Engineer: The site is a largely greasy stretch of helices with basic side chains along its edge, so a binder has to cover nonpolar surface while accommodating charge. The target is a DUF2867 domain-containing protein from an unclassified Mycobacterium, and the binder is a 66-residue minibinder.

Target: MKLPDSDHFSRQWLIHDFTRDFRFEGVWALPTPGGQDDFPRLVRILTGFDEARQPGSLIGALFAIRETVGRMFGWDGRLAGGGRPSLRRRLPAELAADPQAVTLPMGLVPLYQTDCEWAAELINKTVHGVAHVGWTQHGPGDYRGQIAMLVKPNGLLGRVYLAAIAPFRYLIIYPRLLRWVGRKWSAAGA

Starting binder: DDDDDDDDDEEIRKLLAKLFAEAAVQAAKVLDEANGDDDDEVSEEEIEEVEAFLRALMRIYFFLAR

Co-folded model of the target and the binder:
């Protein structure tokens, strides 16, 4: 469920200090009802996405089809590399995640994790994107995750590309991500 | 027509065709705004890259809309 922008901006997230030049694209509630100490569980789901690439996985097949179609028609064959510098250079050294510590799908690279935040970035020729997850309280012992998306397009091609992919992001990618997280959250709750 | 996977593929193909058509529309709007601007910072190389991208979107659309 998409949330009002104030659900992100009313809190003092560290990401705000490093993304003043990024455009805010929205924030969504994650289907992850839990307690104060459950944020590491959410992070394991987010960072364990490679484990969902088992042979025969429907999610894995959908990502493979999408990536293959994109490469077949050549619209983004150079998405990795050649982009703007990593946000890691803006972080305190003790906070910055090892970019090789975990493999994330779609070229995402982890930025940092705290007791209540996790962030990752995507850098390619056309855009610099950030996914930010916050662990938020909504009552005594009543916590959930929320995910925000921030972007910075690079040049005209970046602006055009970002506009072109918006229908895919909002109508397919984000709903499937939320559903996948919810399924994994429910299964991991055992 | 001979299994449920074919029916799902037809529905997915139609959805993808619609999304690629909308993507082309949104991309063309951004390009038109850049060309209609007094902005002289957009290079011919950038325009050529964007036009190649638009051609790729349209090729995908026509493939899906068969």
């Amino acid at each position: 469920m998409k949330l009002p922008d104030s659900d992100h901006f009313s809190r003092q997230w560290l990401i705000h200090d490093f993304t003043r030049d990024f455009r805010f694209e929205g924030v969504w509630a994650l289907p992850t009802p839990g307690g104060q100490d459950d944020f590491p569980r959410l992070v394991r789901i987010l960072t364990g996405f490679d484990e969902a690439r088992q042979p025969g996985s429907l999610i894995g097949a959908l990502f493979a089809i999408r990536e293959t179609v994109g490469r077949m028609f050549g619209w983004d064959g150079r998405l990795a590399g050649g982009g703007r510098p990593s946000l890691r250079r803006r972080l305190p050294a003790e906070l910055a995640a090892d970019p090789q510590a975990v493999t994330l799908p779609m070229g995402l690279v982890p930025l940092y994790q705290t007791d209540c935040e996790w962030a990752a970035e995507l850098i390619n020729k056309t855009v610099h994107g950030v996914a930010h997850v916050g662990w938020t309280q909504h009552g005594p012992g009543d916590y959930r995750g929320q995910i925000a998306m921030l972007v910075k397009p690079n040049g005209l091609l970046g602006r055009v590309y970002l506009a072109a992919i918006a229908p895919f992001r909002y109508l397919i990618i984000y709903p499937r991500l939320l559903r996948w997280v919810g399924r994994k959250w429910s299964a991991a709750g055992a | 027509d001979d299994d449920d996977d074919d029916d799902d593929d037809e529905e997915i193909r139609k959805l993808l065709a619609k999304l690629f058509a909308e993507a082309a529309v949104q991309a063309a709007k951004v390009l038109d705004e850049a060309n209609g601007d007094d902005d002289d910072e957009v290079s011919e190389e950038e325009i050529e890259e964007v036009e190649a991208f638009l051609r790729a979107l349209m090729r995908i659309y026509f493939f899906l809309a068969r």

Analyst: All structures and effects here are computed, and none is confirmed by experiment. Replacements are always in the binder, which has two helices and an acidic tail; the residues they contact are the target's.

Engineer: L19 in the first helix rests against P167, F168 and I172, while E46 in the second hydrogen-bonds to the backbone of L156. Can L19E+E46F out-bind the starting design?

Analyst: No, it is predicted to fall far short, with no reliable placement on the target. Burying a charge and removing a hydrogen bond are both plausible costs, and this mutant cannot separate them.

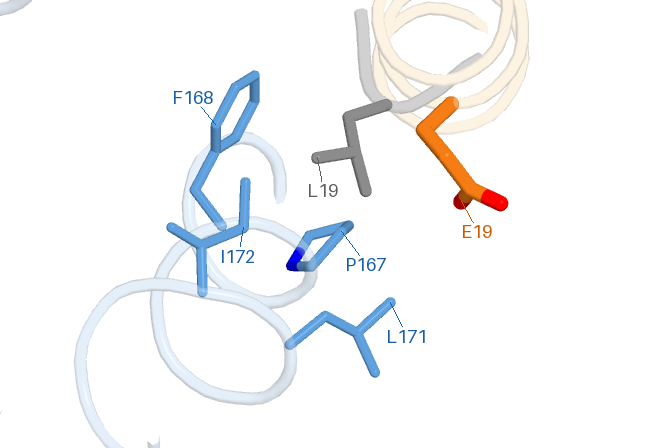
L19E laid onto the earlier pose near P167, F168, L171 and I172, with the old side chain gray, the new one orange and target residues blue. In every panel, a dashed line is a polar contact in that particular model; some don't hold up in repeat predictions, and the text doesn't count them.

Engineer: A27 grazes V160 and A164. How does A27N compare with the starting design?

Analyst: It probably underperforms badly, and its position on the target becomes uncertain. This single replacement suggests that a larger, polar side chain fits poorly in that tight, nonpolar space.

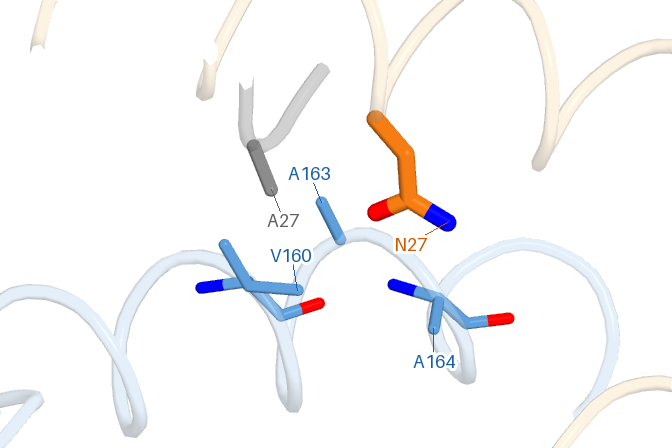
A27N beside target V160, A163 and A164.

Engineer: V30 lies against R159 and V160, and L57 just reaches A164. Is the binder improved by V30I+L57Q?

Analyst: It appears not; predicted binding worsens sharply, and no dependable pose emerges. Isoleucine may crowd the interface, or glutamine may disturb nonpolar packing.

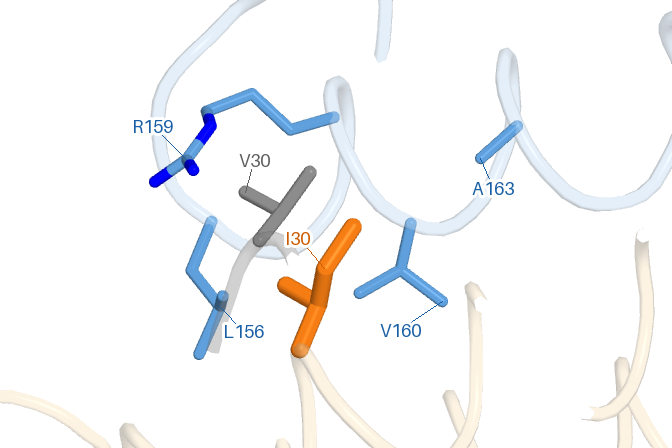
V30I with target L156, R159, V160 and A163.

Engineer: Neither D9 nor V25 keeps a contact with the target. Should D9P+V25K be considered a downgrade?

Analyst: No, it is a predicted upgrade, and both replacements carry forward. Neither new residue engages the target, so contacts don't explain it. Proline might help start the first helix, and lysine might suit an exposed position.

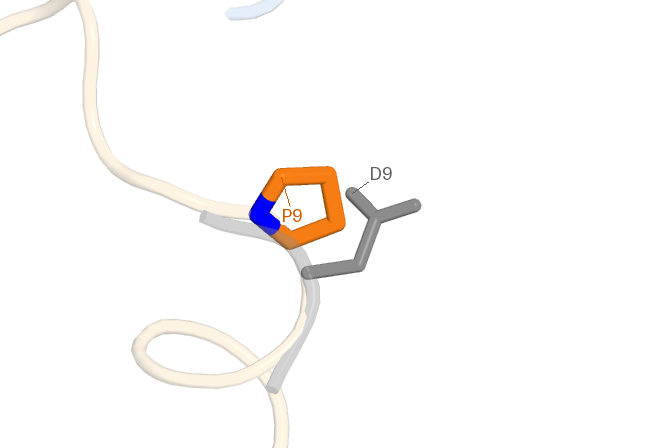
D9P, with the old binder laid onto the new pose and no target residue close enough to draw.

Engineer: A23 meets A164, while F53 touches W75, L157, V160, Y161 and A164 in the starting pose. Is it correct that A23Y+F53I outperforms the best design so far?

Analyst: Incorrect; it is predicted to do far worse, with no trustworthy binding arrangement. Tyrosine may be too large for alanine's space, and isoleucine may lack the ring's reach.

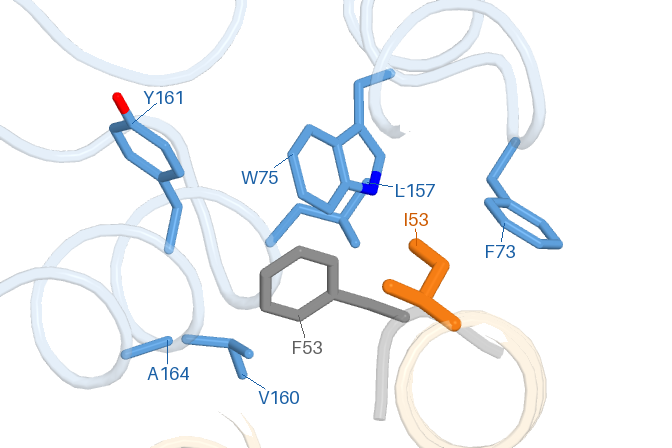
F53I among target F73, W75, L157, V160, Y161 and A164.

Engineer: In the tail, D1 has no lasting partner and D3 forms a salt bridge with R179. With D1E+D3E, would binding get stronger?

Analyst: No, predicted binding stays about the same, so neither is kept. Neither glutamate holds a steady contact, which suggests that this salt bridge contributes little.

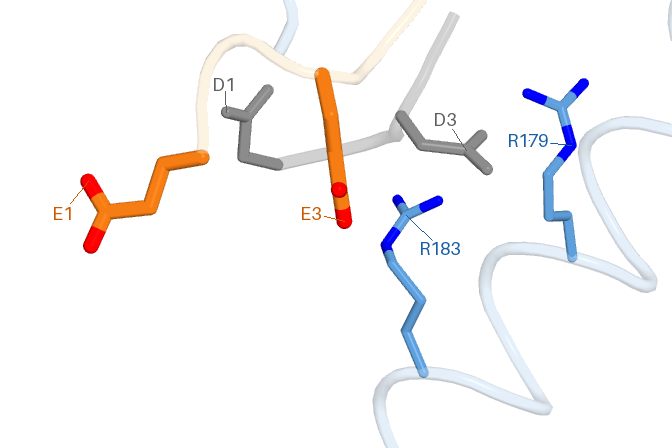
D1E+D3E near target R179 and R183.

Engineer: D5 has no regular contact, and L57 only brushes A164. Can D5E+L57H out-bind the best design so far?

Analyst: No, it falls well short in the prediction. Neither new residue holds on to the target. Both mutants that make position 57 more polar fare badly, so leucine may support the binder's own packing, though neither isolates it.

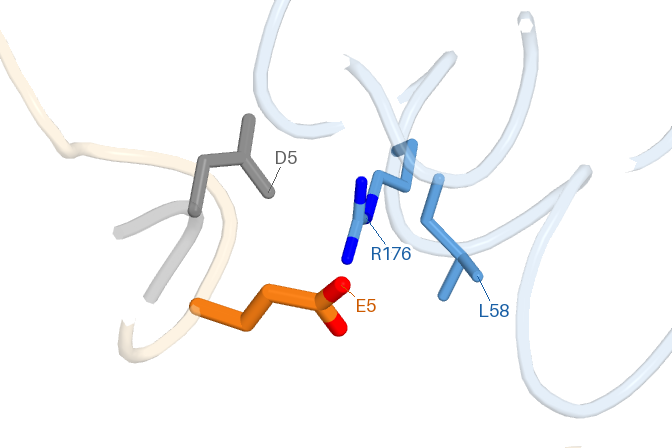
D5E near target L58 and R176, with the old binder laid onto the new pose.

Engineer: D2 has no steady partner, and D3 pairs with R179. How does D2E+D3E compare?

Analyst: It probably matches the best design so far, which stays. E2 skims R179 and R183, and E3 skims R179. The charge is unchanged, and a flexible tail probably gains little from extra reach.

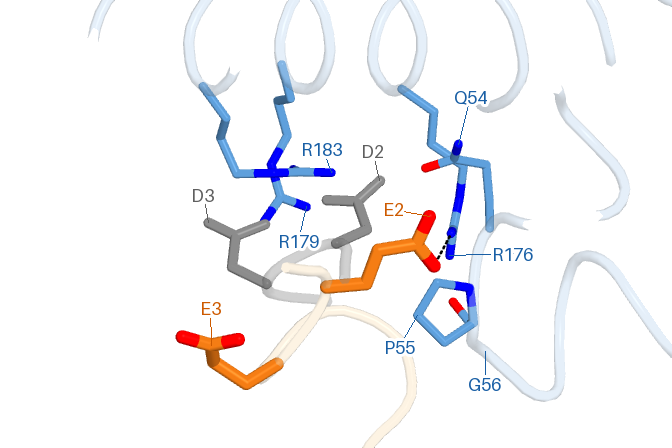
D2E+D3E near target R176, R179 and R183.

Engineer: D8 makes no lasting contact, while V50 sits against L156, L157 and V160. Is the binder improved by D8T+V50I?

Analyst: It appears so in the prediction, and both are kept. T8 stays off the target and I50 retains valine's partners. Elsewhere, binder E46 gains a hydrogen bond to the L157 backbone, and binder A52 and F53 meet F73. The extra carbon may seat the second helix better, although T8 could contribute.

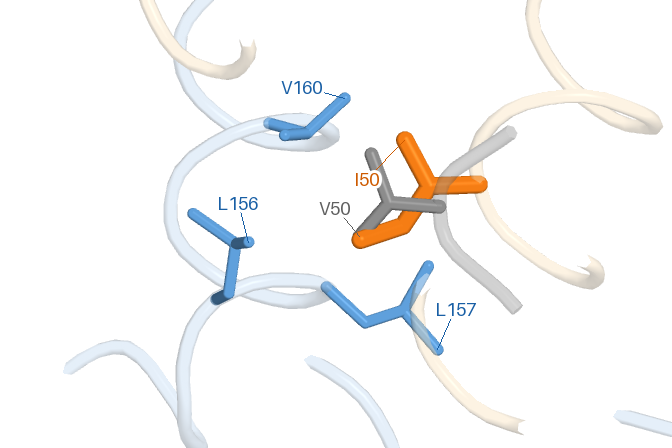
V50I against target L156, L157 and V160.

Engineer: A27 lightly touches V160, A163 and A164. F53 now contacts V69, F73, W75, V160, Y161 and A164. Is A27V+F53V a downgrade?

Analyst: Yes, a large predicted downgrade. V27 presses more closely on the same neighbors, while V53 keeps only V160. Losing the ring probably leaves a hollow, but crowding at 27 would also fit the asparagine result.

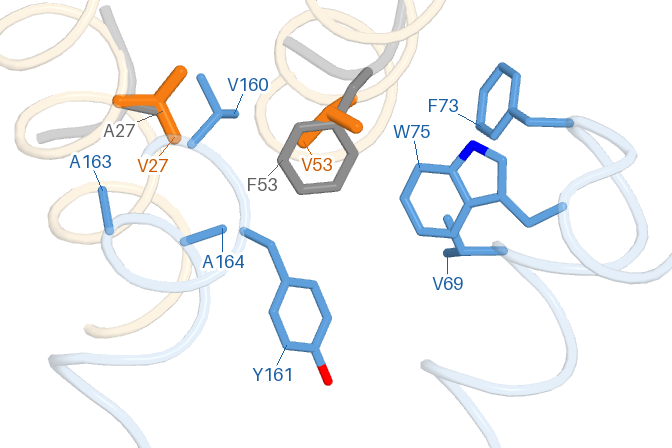
A27V+F53V with target V69, F73, W75, V160, Y161, A163 and A164.

Engineer: D2 still lacks a partner, and F53 fills that nonpolar cluster. Is it correct that D2E+F53Y outperforms the best design so far?

Analyst: Incorrect; it is predicted to underperform. E2 finds no steady contact, and Y53 keeps W75, Y161 and A164 but loses V69, F73 and V160. D2E appears in an earlier neutral mutant, so suspicion falls on tyrosine, whose hydroxyl may shift the ring.

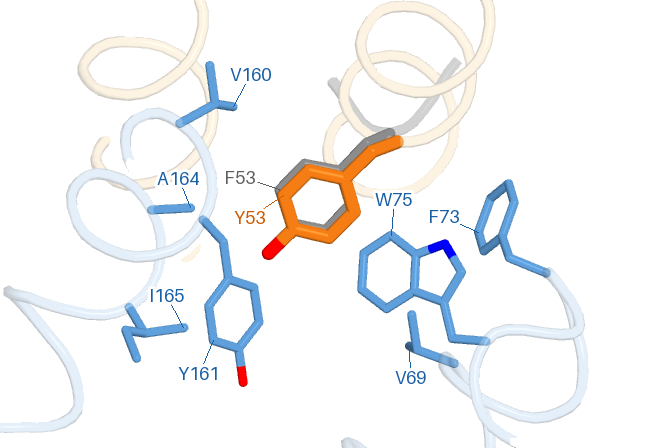
F53Y among target V69, F73, W75, V160, Y161 and A164.

Engineer: L16 leans on L58 and L62, and Q26 on A163. Would L16F+Q26M strengthen binding?

Analyst: No, binding is expected to stay about the same, and both are dropped. F16 adds A61, I65 and I172, and M26 keeps A163, but binder A52 loses F73. The gains and the loss may offset each other.

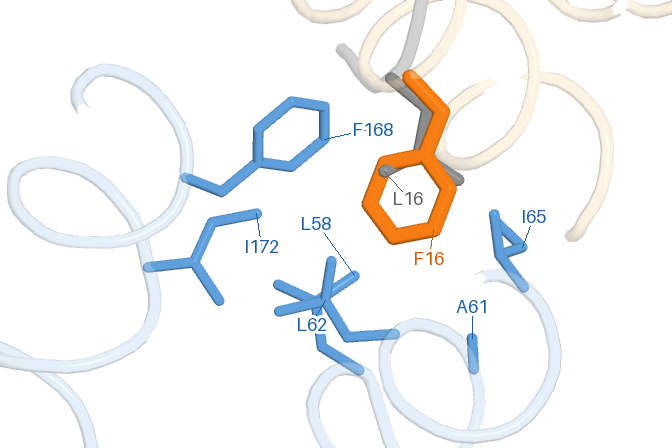
L16F with target L58, A61, L62, I65, F168 and I172.

Engineer: D7 has no stable contact, and A56 touches F73. Can D7M+A56V out-bind the best design so far?

Analyst: Yes, it is predicted to, and both carry forward. V56 reaches M72 as well as F73, while M7 grazes L58 and R176. Valine plausibly fills spare nonpolar space, though methionine may share the credit.

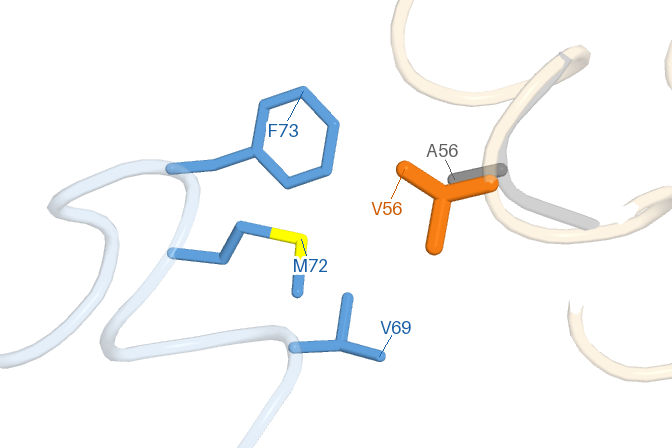
A56V beside target V69, M72 and F73.

Engineer: D1 now brushes R183, and V56 rests on M72 and F73. How does D1Y+V56I compare?

Analyst: It probably underperforms the best design so far. Y1 finds target F49 and W180, I56 trades M72 for W75, and binder I60 gains V69. However, binder E49 loses its hydrogen bond to W75, A52 loses F73, and F53 loses V69. Isoleucine may displace the helix, though the tyrosine could also matter.

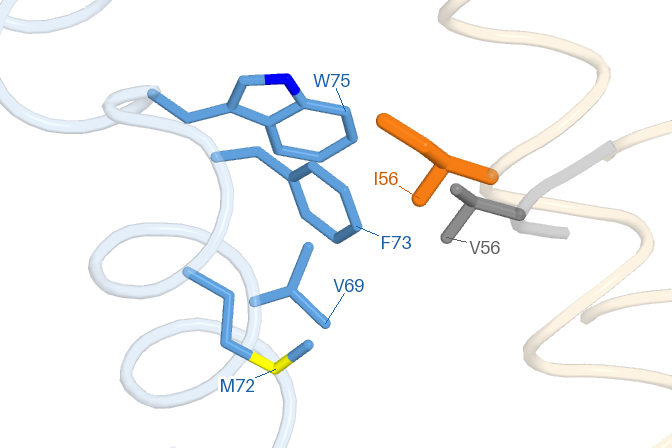
V56I with target V69, M72, F73 and W75.

Engineer: R59, in the second helix, has no consistent target contact. Is the binder improved by R59A?

Analyst: It appears so by prediction, and it is kept. A59 makes no contact either, but binder E49 gains one with F73. The effect seems indirect, perhaps through alanine's preference for helices or the removal of positive charge opposite a basic target site.

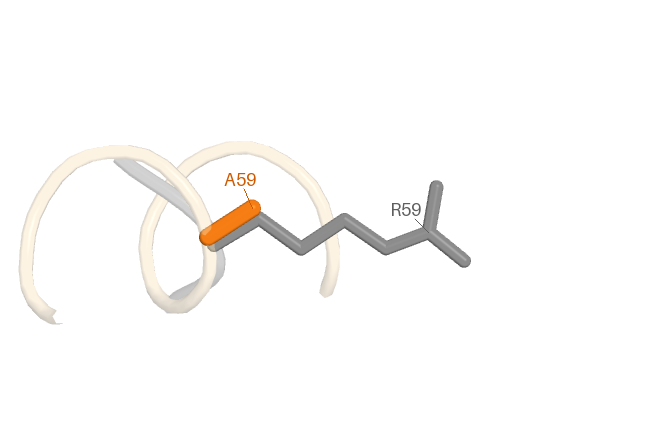
R59A, with no target residue close enough to draw.

Engineer: D40 in the connecting loop and E48 in the second helix both lack steady contacts. Is D40E+E48A a downgrade?

Analyst: No, it is predicted to be essentially a lateral move, and is not kept. Both positions stay clear of the target. Binder D4 loses its salt bridge with R176, again suggesting that individual tail pairings matter little.

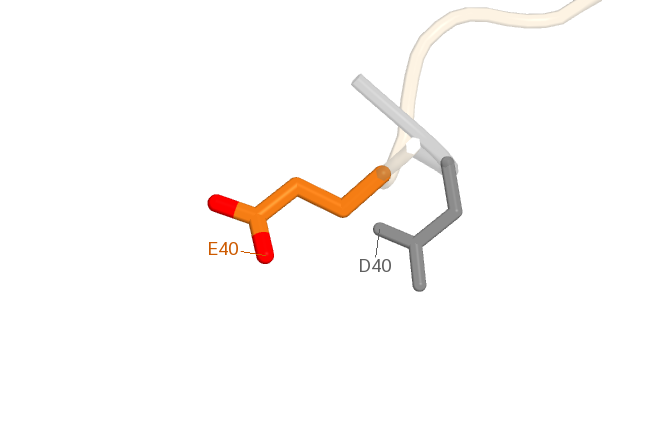
D40E, with no target residue near enough to show.

Engineer: Which design is best overall, and what does this target want?

Analyst: The best carries D7M+D8T+D9P+V25K+V50I+A56V+R59A. Its predicted binding is far better than the start's, with a confidently modelled interface.

Final binder: DDDDDDMTPEEIRKLLAKLFAEAAKQAAKVLDEANGDDDDEVSEEEIEEIEAFLRVLMAIYFFLAR

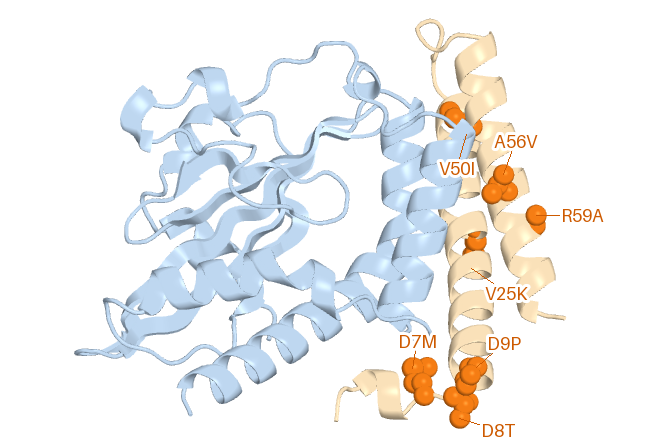
The final complex, with the target pale blue, the binder pale orange and side chains that differ from the start as orange spheres.

The predictions favor a nonpolar face across both binder helices. On the first, L16, L19 and F20 cover target L58, L62, I65, F168 and I172, while small A23 and A27 sit close to A164, and V30 meets V160. On the second, they favor phenylalanine at 53 in the cluster around W75 and Y161, flanked by isoleucine at 50 and valine at 56, with alanine at 59 off the interface.

At the edges, binder E46 bonds to the backbone of L156 and L157, and binder E49 pairs with K125 and W75. The acidic tail meets R176, R179 and R183, but swapping aspartate for glutamate at its tip brings no predicted gain.

The predictions argue against charge at 19, bulk at 23 or 27, polar residues at 57, isoleucine at 56, and smaller or hydroxyl-bearing side chains at 53. Of these warnings, only A27N rests on a single replacement, so the others remain inferences from pairs.